The starting design is an 83-residue minibinder against an SCP2 sterol-binding domain-containing protein from Acidithiobacillus.

Target sequence: MERFLSIPWMEAYAAHCSADEALAAALKGFNASIEYGWLDTDYPNVYLTLVNGLPHGVTETLPKKAQLRVHASRETWMRIHQRELSGKKAFLTQQLQFRGSMLTLLKYMDPFNATFRRMGDIPANF

Starting design: VRRRRASAAERARARRRARRITRPMHRLLREALRRGGDEEMTFTRDSLPGLPPEFDPAMVDALDAQFDAMLAALRREYPPLLQ

Predicted structure:
């Protein structure tokens, strides 16, 4: 069992999401590096690069540019992982901090929310 | 365990409180879309005066519904950007 948002955890999570054909289709056209981070815990950020919605690398070093950045507390990430709180509701209630293009978020809101729900499919410790 | 449903009055109050968040968000997003839609944006607790420290379930439901309505309206008004 890997730590939530560690490199091996993120690699398993990204592979899992890309195997979902409907989700992969909904993310076609999406090209970005996404920063996943913590508000209250001293763990490193992890970066997932997507090219046309498909995973093209996971790092803990800052890529050229992280176009989307999401951060939450340990408690909030646990609730998202347990599916007690959706990513959309976490954003609307300011428990998930978002920085980036809001219009990109709006365009891909449904598949992004689905990817947050899929986090619970990959076991994690916190 | 008995669970109570929010009354019509409680839901109406929750919708009014949620509009304090979604109305300015809608205004900002419409303006950004009019300008071509590419700007970086951030919403935080510090930038939304009157934001409650906690959100009760009725308010969360109202936010969720109002956001969906806002997104549907924006998609109708700006199809090239959001389609």
């Amino acid at each position: 069992m890997e730590r939530f948002l560690s490199i091996p955890w993120m690699e398993a999570y990204a592979a899992h999401c890309s195997a979902d054909e409907a989700l992969a289709a909904a993310l076609k056209g999406f090209n970005a590096s996404i920063e996943y981070g913590w508000l209250d815990t001293d763990y490193p950020n992890v970066y997932l690069t997507l090219v046309n919605g498909l995973p093209h690398g996971v790092t803990e070093t800052l890529p050229k540019k992280a176009q989307l950045r999401v951060h939450a507390s340990r408690e909030t990430w646990m609730r998202i992982h347990q599916r007690e709180l959706s990513g959309k509701k976490a954003f609307l209630t300011q428990q998930l901090q978002f920085r980036g293009s809001m219009l990109t978020l709006l365009k891909y809101m449904d598949p992004f929310n689905a990817t947050f729900r899929r986090m619970g499919d990959i076991p994690a410790n916190f | 365990v008995r669970r109570r449903r929010a009354s019509a009055a409680e839901r109406a109050r929750a919708r009014r409180r949620a509009r304090r968040i979604t109305r300015p968000m809608h205004r900002l997003l419409r303006e950004a879309l009019r300008r071509g839609g590419d700007e970086e944006m951030t919403f935080t607790r510090d930038s939304l005066p009157g934001l409650p420290p906690e959100f009760d379930p009725a308010m969360v439901d109202a936010l969720d519904a109002q956001f969906d309505a806002m997104l549907a309206a924006l998609r109708r008004e700006y199809p090239p950007l959001l389609q």

Two binder helices and the loop between them meet a mostly helical patch of the target. On the first helix, Leu29 rests against target Met102 and Leu106. The loop runs past target Gly100, Gln94 and Thr93. On the second helix, Phe67 lies against target Leu92 and Met109, while Asp64 and Asp68 form salt bridges with target Lys88.

All structures and binding effects here are computed, not measured. Each design mutates the template, meaning the best binder so far.

In the Met25→Tyr variant, the predicted interaction with the target is weakened. Neither side chain at this first-helix position holds a steady contact with the target. Binder Gln83 gains a backbone hydrogen bond to target Lys107, but the contacts do not explain the decline.

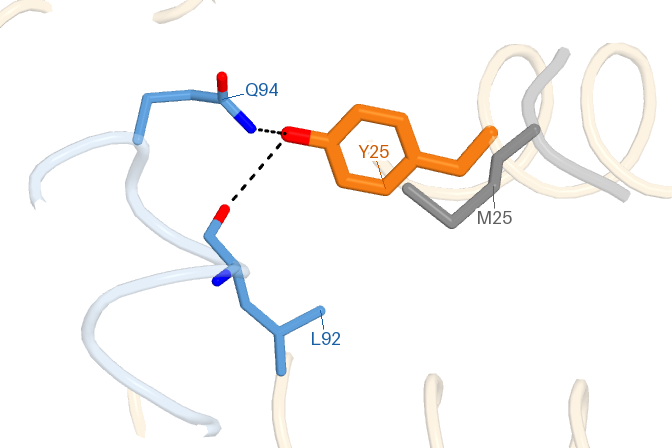
Met25→Tyr near target Leu92 and Gln94, with the old side chain gray, the new one orange and target residues blue. Throughout, dashed lines are the polar contacts of just the one model drawn; only those that persist from model to model count as bonds in the text.

Predicted affinity after Ala12→Arg/Phe43→Ile is about unchanged. Position 12, on the first helix, makes no steady contact either way. In the loop, Ile43 keeps the phenylalanine's contact with target Met102, adds target Phe91 and forms a backbone hydrogen bond with target Phe98. A smaller hydrophobic residue seems adequate on this template.

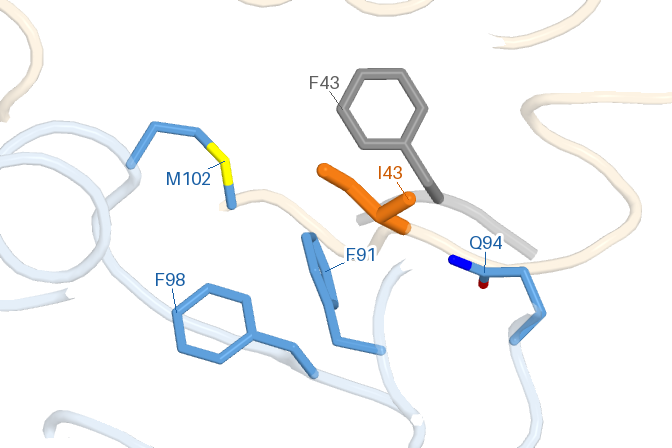
Phe43→Ile with target Phe91, Gln94, Phe98 and Met102.

The model estimates that Glu40→Tyr/Thr42→Asn leaves binding much as it was. The loop gives up the salt bridge from Glu40 to target Arg69, while both new residues lie against target Arg99. Either the bridge matters little or the new packing offsets it.

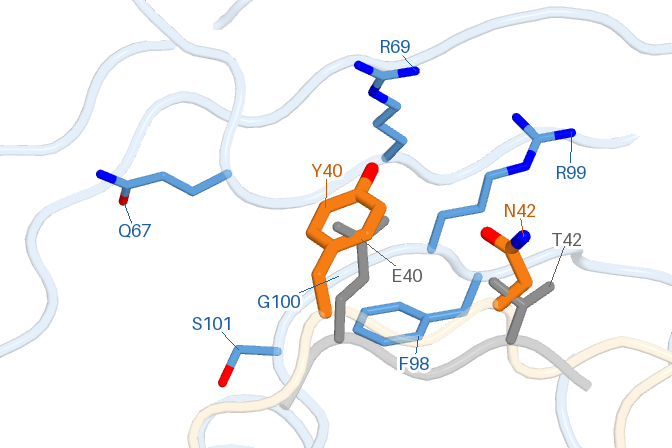
Glu40→Tyr/Thr42→Asn with target Arg69, Phe98, Arg99 and Gly100.

With Met25→Tyr/Ala32→Ser, the binder is expected to bind less strongly. Tyr25 now reaches target Leu92 and hydrogen-bonds to target Gln94, and Ser32, further along the helix, grazes target Met102. Added contacts are evidently not enough. Tyrosine is the likelier cause, since it also lost ground alone.

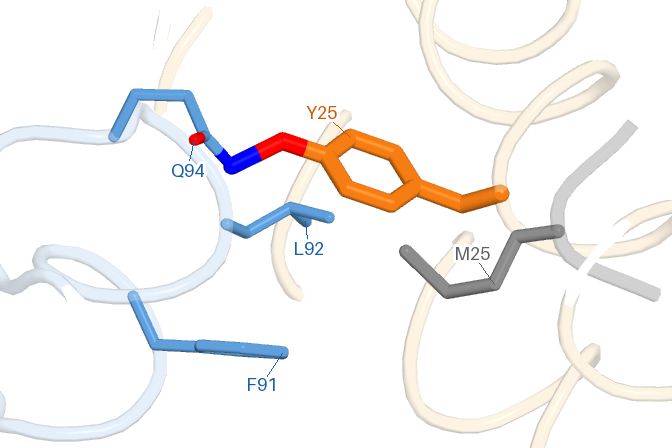
Met25→Tyr with target Phe91, Leu92 and Gln94.

Relative to the template, Asp68→Gln is predicted to bind far worse. The neutral amide cannot keep the salt bridge to target Lys88 and only brushes it. Binder Phe43 also leaves target Met102, so the charge pair may help position the whole binder.

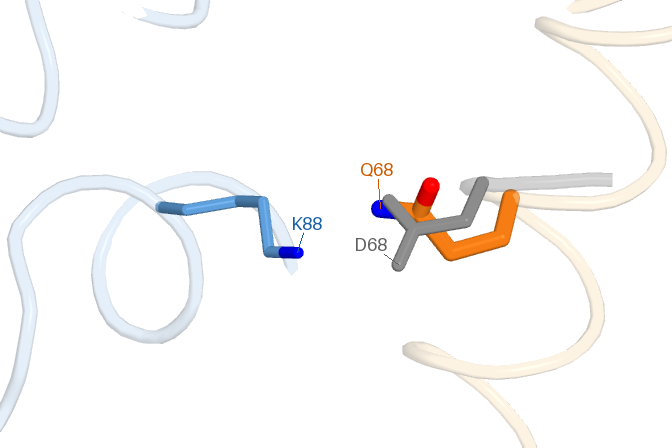
Asp68→Gln with target Lys88.

In the Ala32→Ser/Glu40→Pro variant, the modelled interaction is strengthened. Ser32 settles against target Met102, and Pro40 trades the salt bridge to target Arg69 for packing on target Arg99. Binder Gly37 and Thr42 gain hydrogen bonds to the backbone of target Met102 and Phe98, respectively. Proline may stiffen the loop in a useful shape, though neither mutation is tested alone. This design becomes the template.

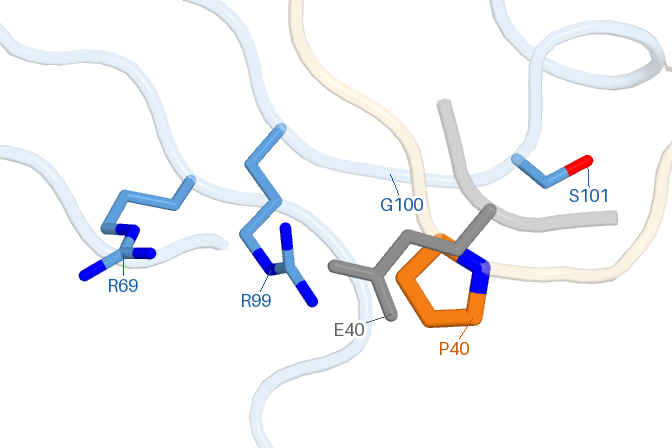
Glu40→Pro with target Arg69, Arg99, Gly100 and Ser101.

Predicted affinity after Leu29→Asp/Asp38→Asn is greatly reduced. The model cannot place this binder on the target with confidence. Leu29 lay against target Met102 and Leu106, whereas Asp38 in the loop only skimmed target Ser101 and Leu103. The cost of putting a charge against hydrophobic side chains is the likelier explanation.

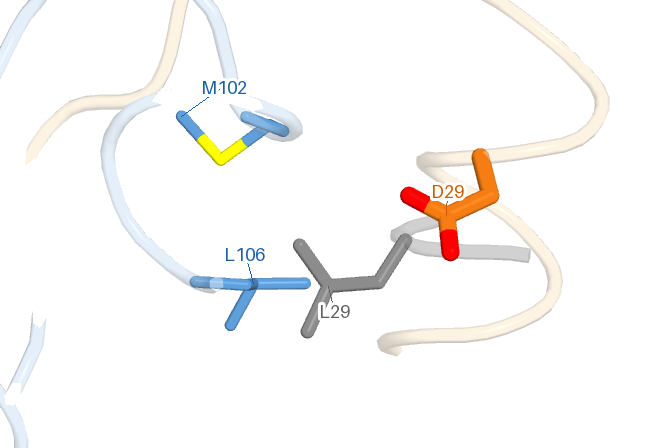
Leu29→Asp with target Met102 and Leu106, the variant laid onto the earlier design's pose.

The model estimates that Leu48→Arg/Leu74→Val sharply diminishes binding. Leu48 in the loop rested on target Gln94, which arginine hardly reaches, and the shorter Val74 on the second helix loses a light contact with target Leu106. Binder Gly37 also loses its backbone hydrogen bonds to target Met102 and Leu103. Either mutation could be responsible.

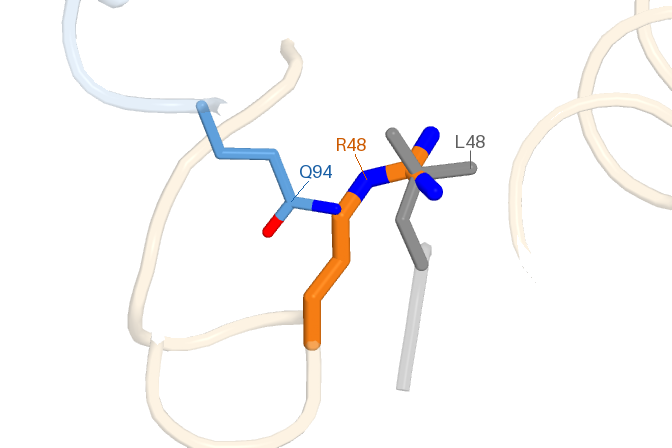
Leu48→Arg with target Gln94, the old binder laid onto the new pose.

With Met25→Asn/Phe55→His, the binder is expected to bind much less strongly. In this template Met25 lies against target Leu92, and Phe55 in the loop against target Thr93. Both replacements are more polar and neither keeps a steady contact, which suggests that nonpolar packing matters here.

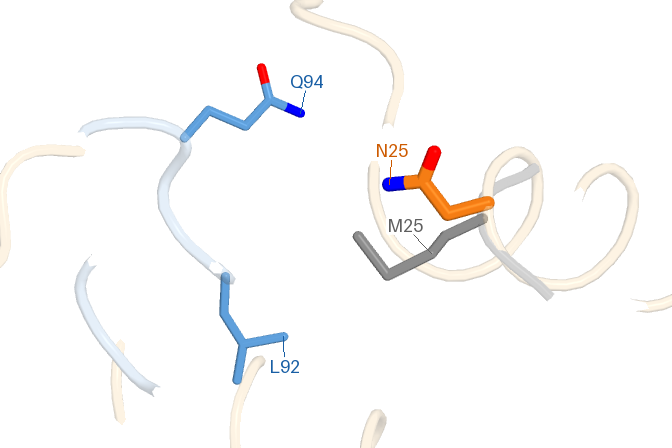
Met25→Asn with target Leu92 and Gln94.

Relative to the template, Met41→Val is predicted to bind far worse. Valine keeps the backbone hydrogen bond with target Gly100 and still touches target Met102, but neighboring Thr42 loses its bond to the backbone of target Phe98. A short, branched side chain may fill this site less well than flexible methionine.

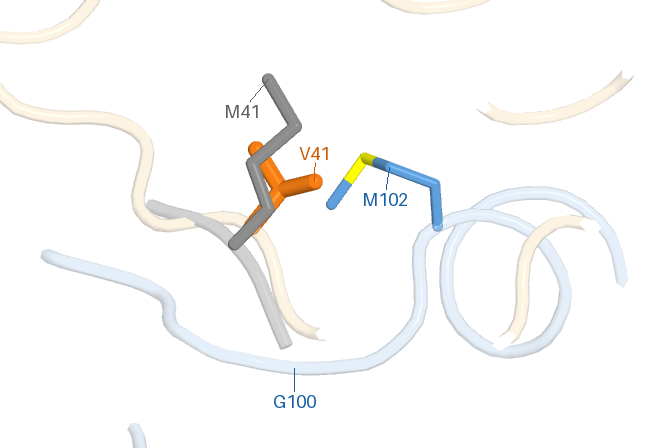
Met41→Val with target Gly100 and Met102.

In the Phe55→Leu variant, the computed interaction is greatly weakened. Leucine still meets target Thr93, yet binder Pro40 leaves target Arg99 and binder Phe67 leaves target Leu106. These distant changes hint that the ring supports the loop's shape in a way that hydrophobicity alone cannot.

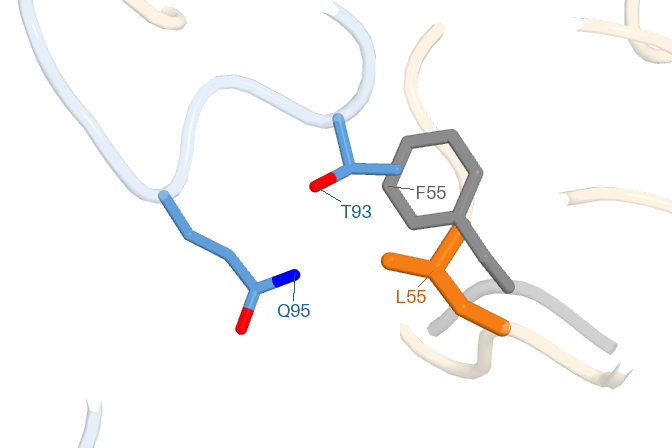
Phe55→Leu with target Thr93 and Gln95.

Predicted affinity after Leu33→Phe/Asp68→Gln falls steeply. No reliable pose emerges. Leu33 on the first helix lay against target Leu103, and Asp68 paired with target Lys88. Asp68→Gln was already very costly alone, so the design says little about Phe33.

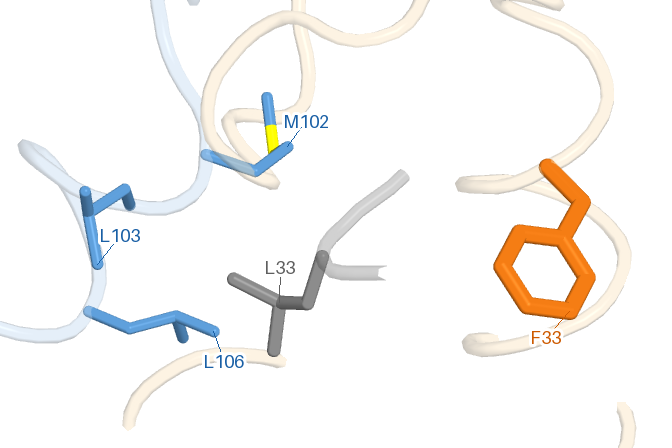
Leu33→Phe with target Met102, Leu103 and Leu106, the variant laid onto the earlier design's pose.

The model estimates that Asp38→Phe/Leu74→Phe greatly diminishes binding. Phe38 gains packing on target Leu103, while Phe74 reaches target Leu106 no better than leucine did. Binder Gly37 loses its backbone bond with target Met102, and the loop's other hydrogen bonds rearrange. The added bulk may displace the loop.

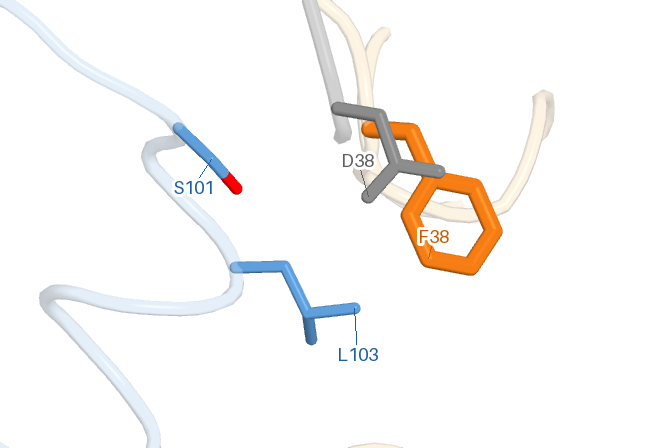
Asp38→Phe with target Ser101 and Leu103.

With Leu29→Ala, the binder is expected to bind more strongly. Alanine only grazes target Met102 and Leu106, but its neighbors adjust. Binder Leu33 moves from target Leu103 to Leu106, binder Glu39 gains a backbone hydrogen bond with target Met102, and binder Met41 reaches target Phe91. A small side chain probably lets the helix and loop seat better, without the charge that aspartate brought. This design becomes the template.

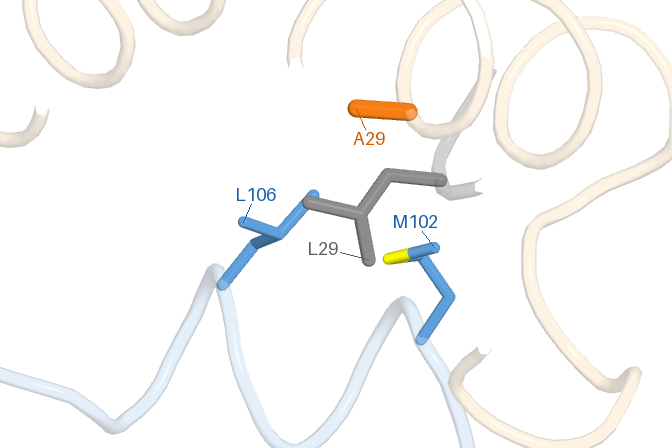
Leu29→Ala with target Met102 and Leu106.

Relative to the template, Phe43→Ile is predicted to bind far worse. Phe43 now sits against target Phe91, Met102 and Leu105, with a backbone hydrogen bond to target Gln94, whereas isoleucine makes only glancing contacts. Binder Gly37 and Glu39 lose their bonds with target Met102. The same mutation was tolerated earlier alongside Ala12→Arg, so the ring seems to matter more once the loop is seated this way.

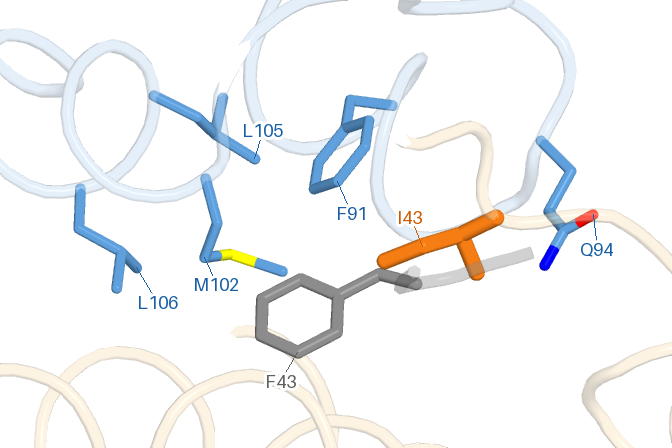
Phe43→Ile with target Phe91, Gln94, Met102 and Leu105.

In the Met25→Tyr/Asp64→Leu variant, the predicted interaction is weakened. Leu64 lies against target Lys88, Lys89 and Leu92 but cannot form the aspartate's salt bridge to Lys88. Tyr25 contacts target Met102, while binder Phe43 loses target Met102 and Leu105. Both the lost charge and the tyrosine may contribute.

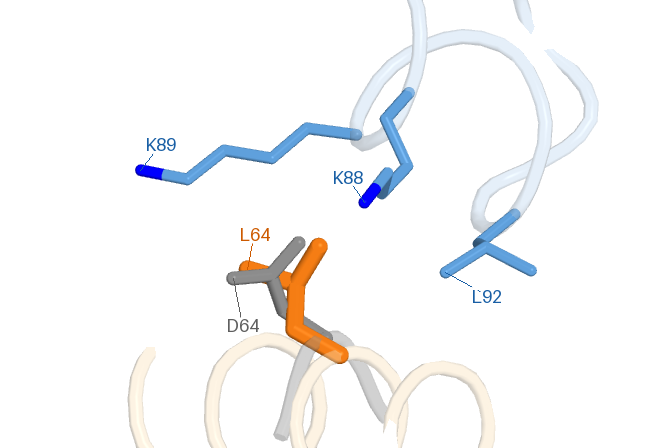
Asp64→Leu with target Lys88, Lys89 and Leu92.

Predicted affinity after Phe43→Leu/Phe55→Met is much reduced. Leu43 keeps target Phe91 and Met102 but not Leu105, and Met55 still touches target Thr93. Binder Met41 loses target Phe91 and Phe98. Flexible aliphatic chains appear to be poor substitutes for the loop's rings, although the two effects cannot be separated.

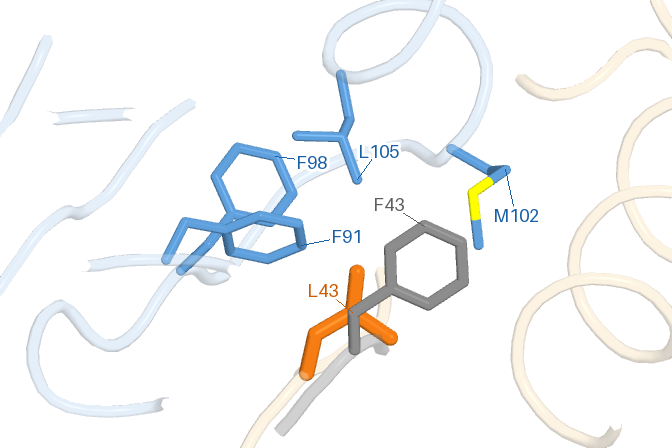
Phe43→Leu with target Phe91, Phe98, Met102 and Leu105, the old binder laid onto the new pose.

The model estimates that Ser32→Tyr/Asp64→Glu strongly diminishes binding. Tyr32 contacts target Met102 as serine did, and the longer Glu64 shifts its salt bridge from target Lys88 to Lys89. Crowding at position 32 or the altered pairing could be the cause, but the contacts change too little to say.

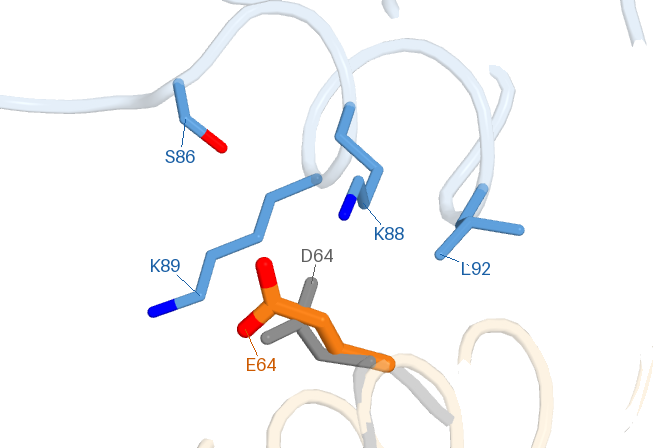
Asp64→Glu with target Ser86, Lys88, Lys89 and Leu92.

With Phe55→Tyr, the binder is expected to bind far less strongly. The ring still rests on target Thr93, but binder Glu39 loses its backbone bond with target Met102, and binder Met41 leaves target Phe91 and Phe98. Even an added hydroxyl seems to disturb the loop, suggesting a site closely fitted to phenylalanine.

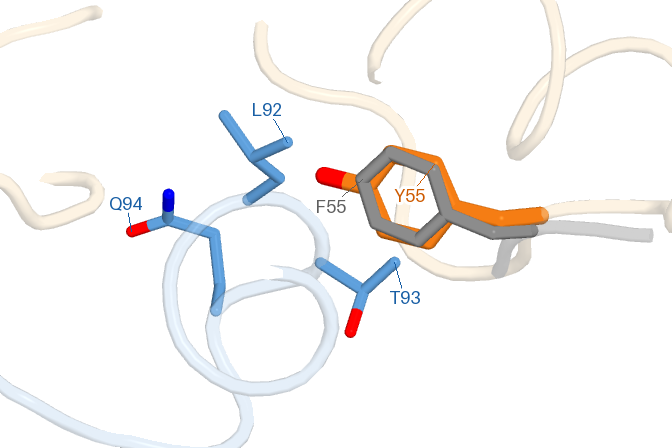
Phe55→Tyr with target Leu92, Thr93 and Gln94.

The best design overall carries Leu29→Ala/Ala32→Ser/Glu40→Pro. It has a confidently modelled interface and is predicted to bind far better than the starting design.

Final design: VRRRRASAAERARARRRARRITRPMHRLARESLRRGGDEPMTFTRDSLPGLPPEFDPAMVDALDAQFDAMLAALRREYPPLLQ

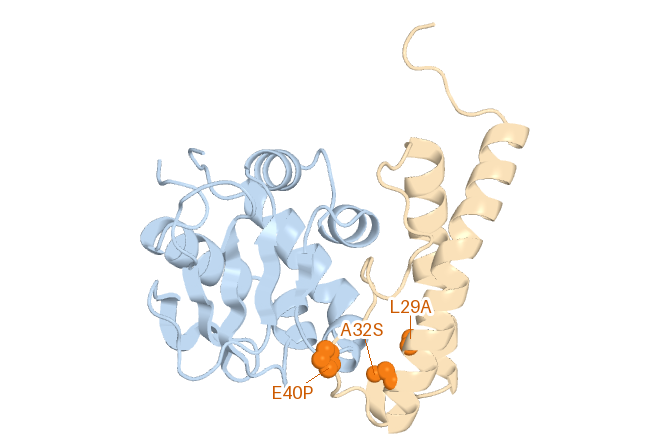
The final complex, with the target pale blue, the binder pale orange and the side chains that differ from the start as orange spheres.

Against this target, the predictions favor a well-seated loop over extra bulk. The backbone of binder Gly37, Glu39 and Met41 hydrogen-bonds along target Gly100 to Leu103, while Met41 and Phe43 cover the hydrophobic patch of target Phe91, Met102 and Leu105. Methionine is preferred at 41 and phenylalanine at both 43 and 55, the latter against target Thr93. Near target Met102, small uncharged residues are favored at 29 and 32, with Ser32 supported only in combination with Pro40.

On the second helix, the predictions favor aspartates at 64 and 68 facing target Lys88, with the clearest evidence for 68. In the final model, binder Asp61 and Arg75 also pair with target Lys89 and Asp110, and binder Phe67, Leu71 and Leu74 cover target Leu92, Leu106 and Met109.

The changes to avoid are tyrosine at 25, valine at 41, isoleucine at 43 in the final loop, loss of the charge at 68 and any of the tested replacements for Phe55. A charge at 29 and added bulk at 32 or 38 also look unfavorable, though these appear only alongside other mutations.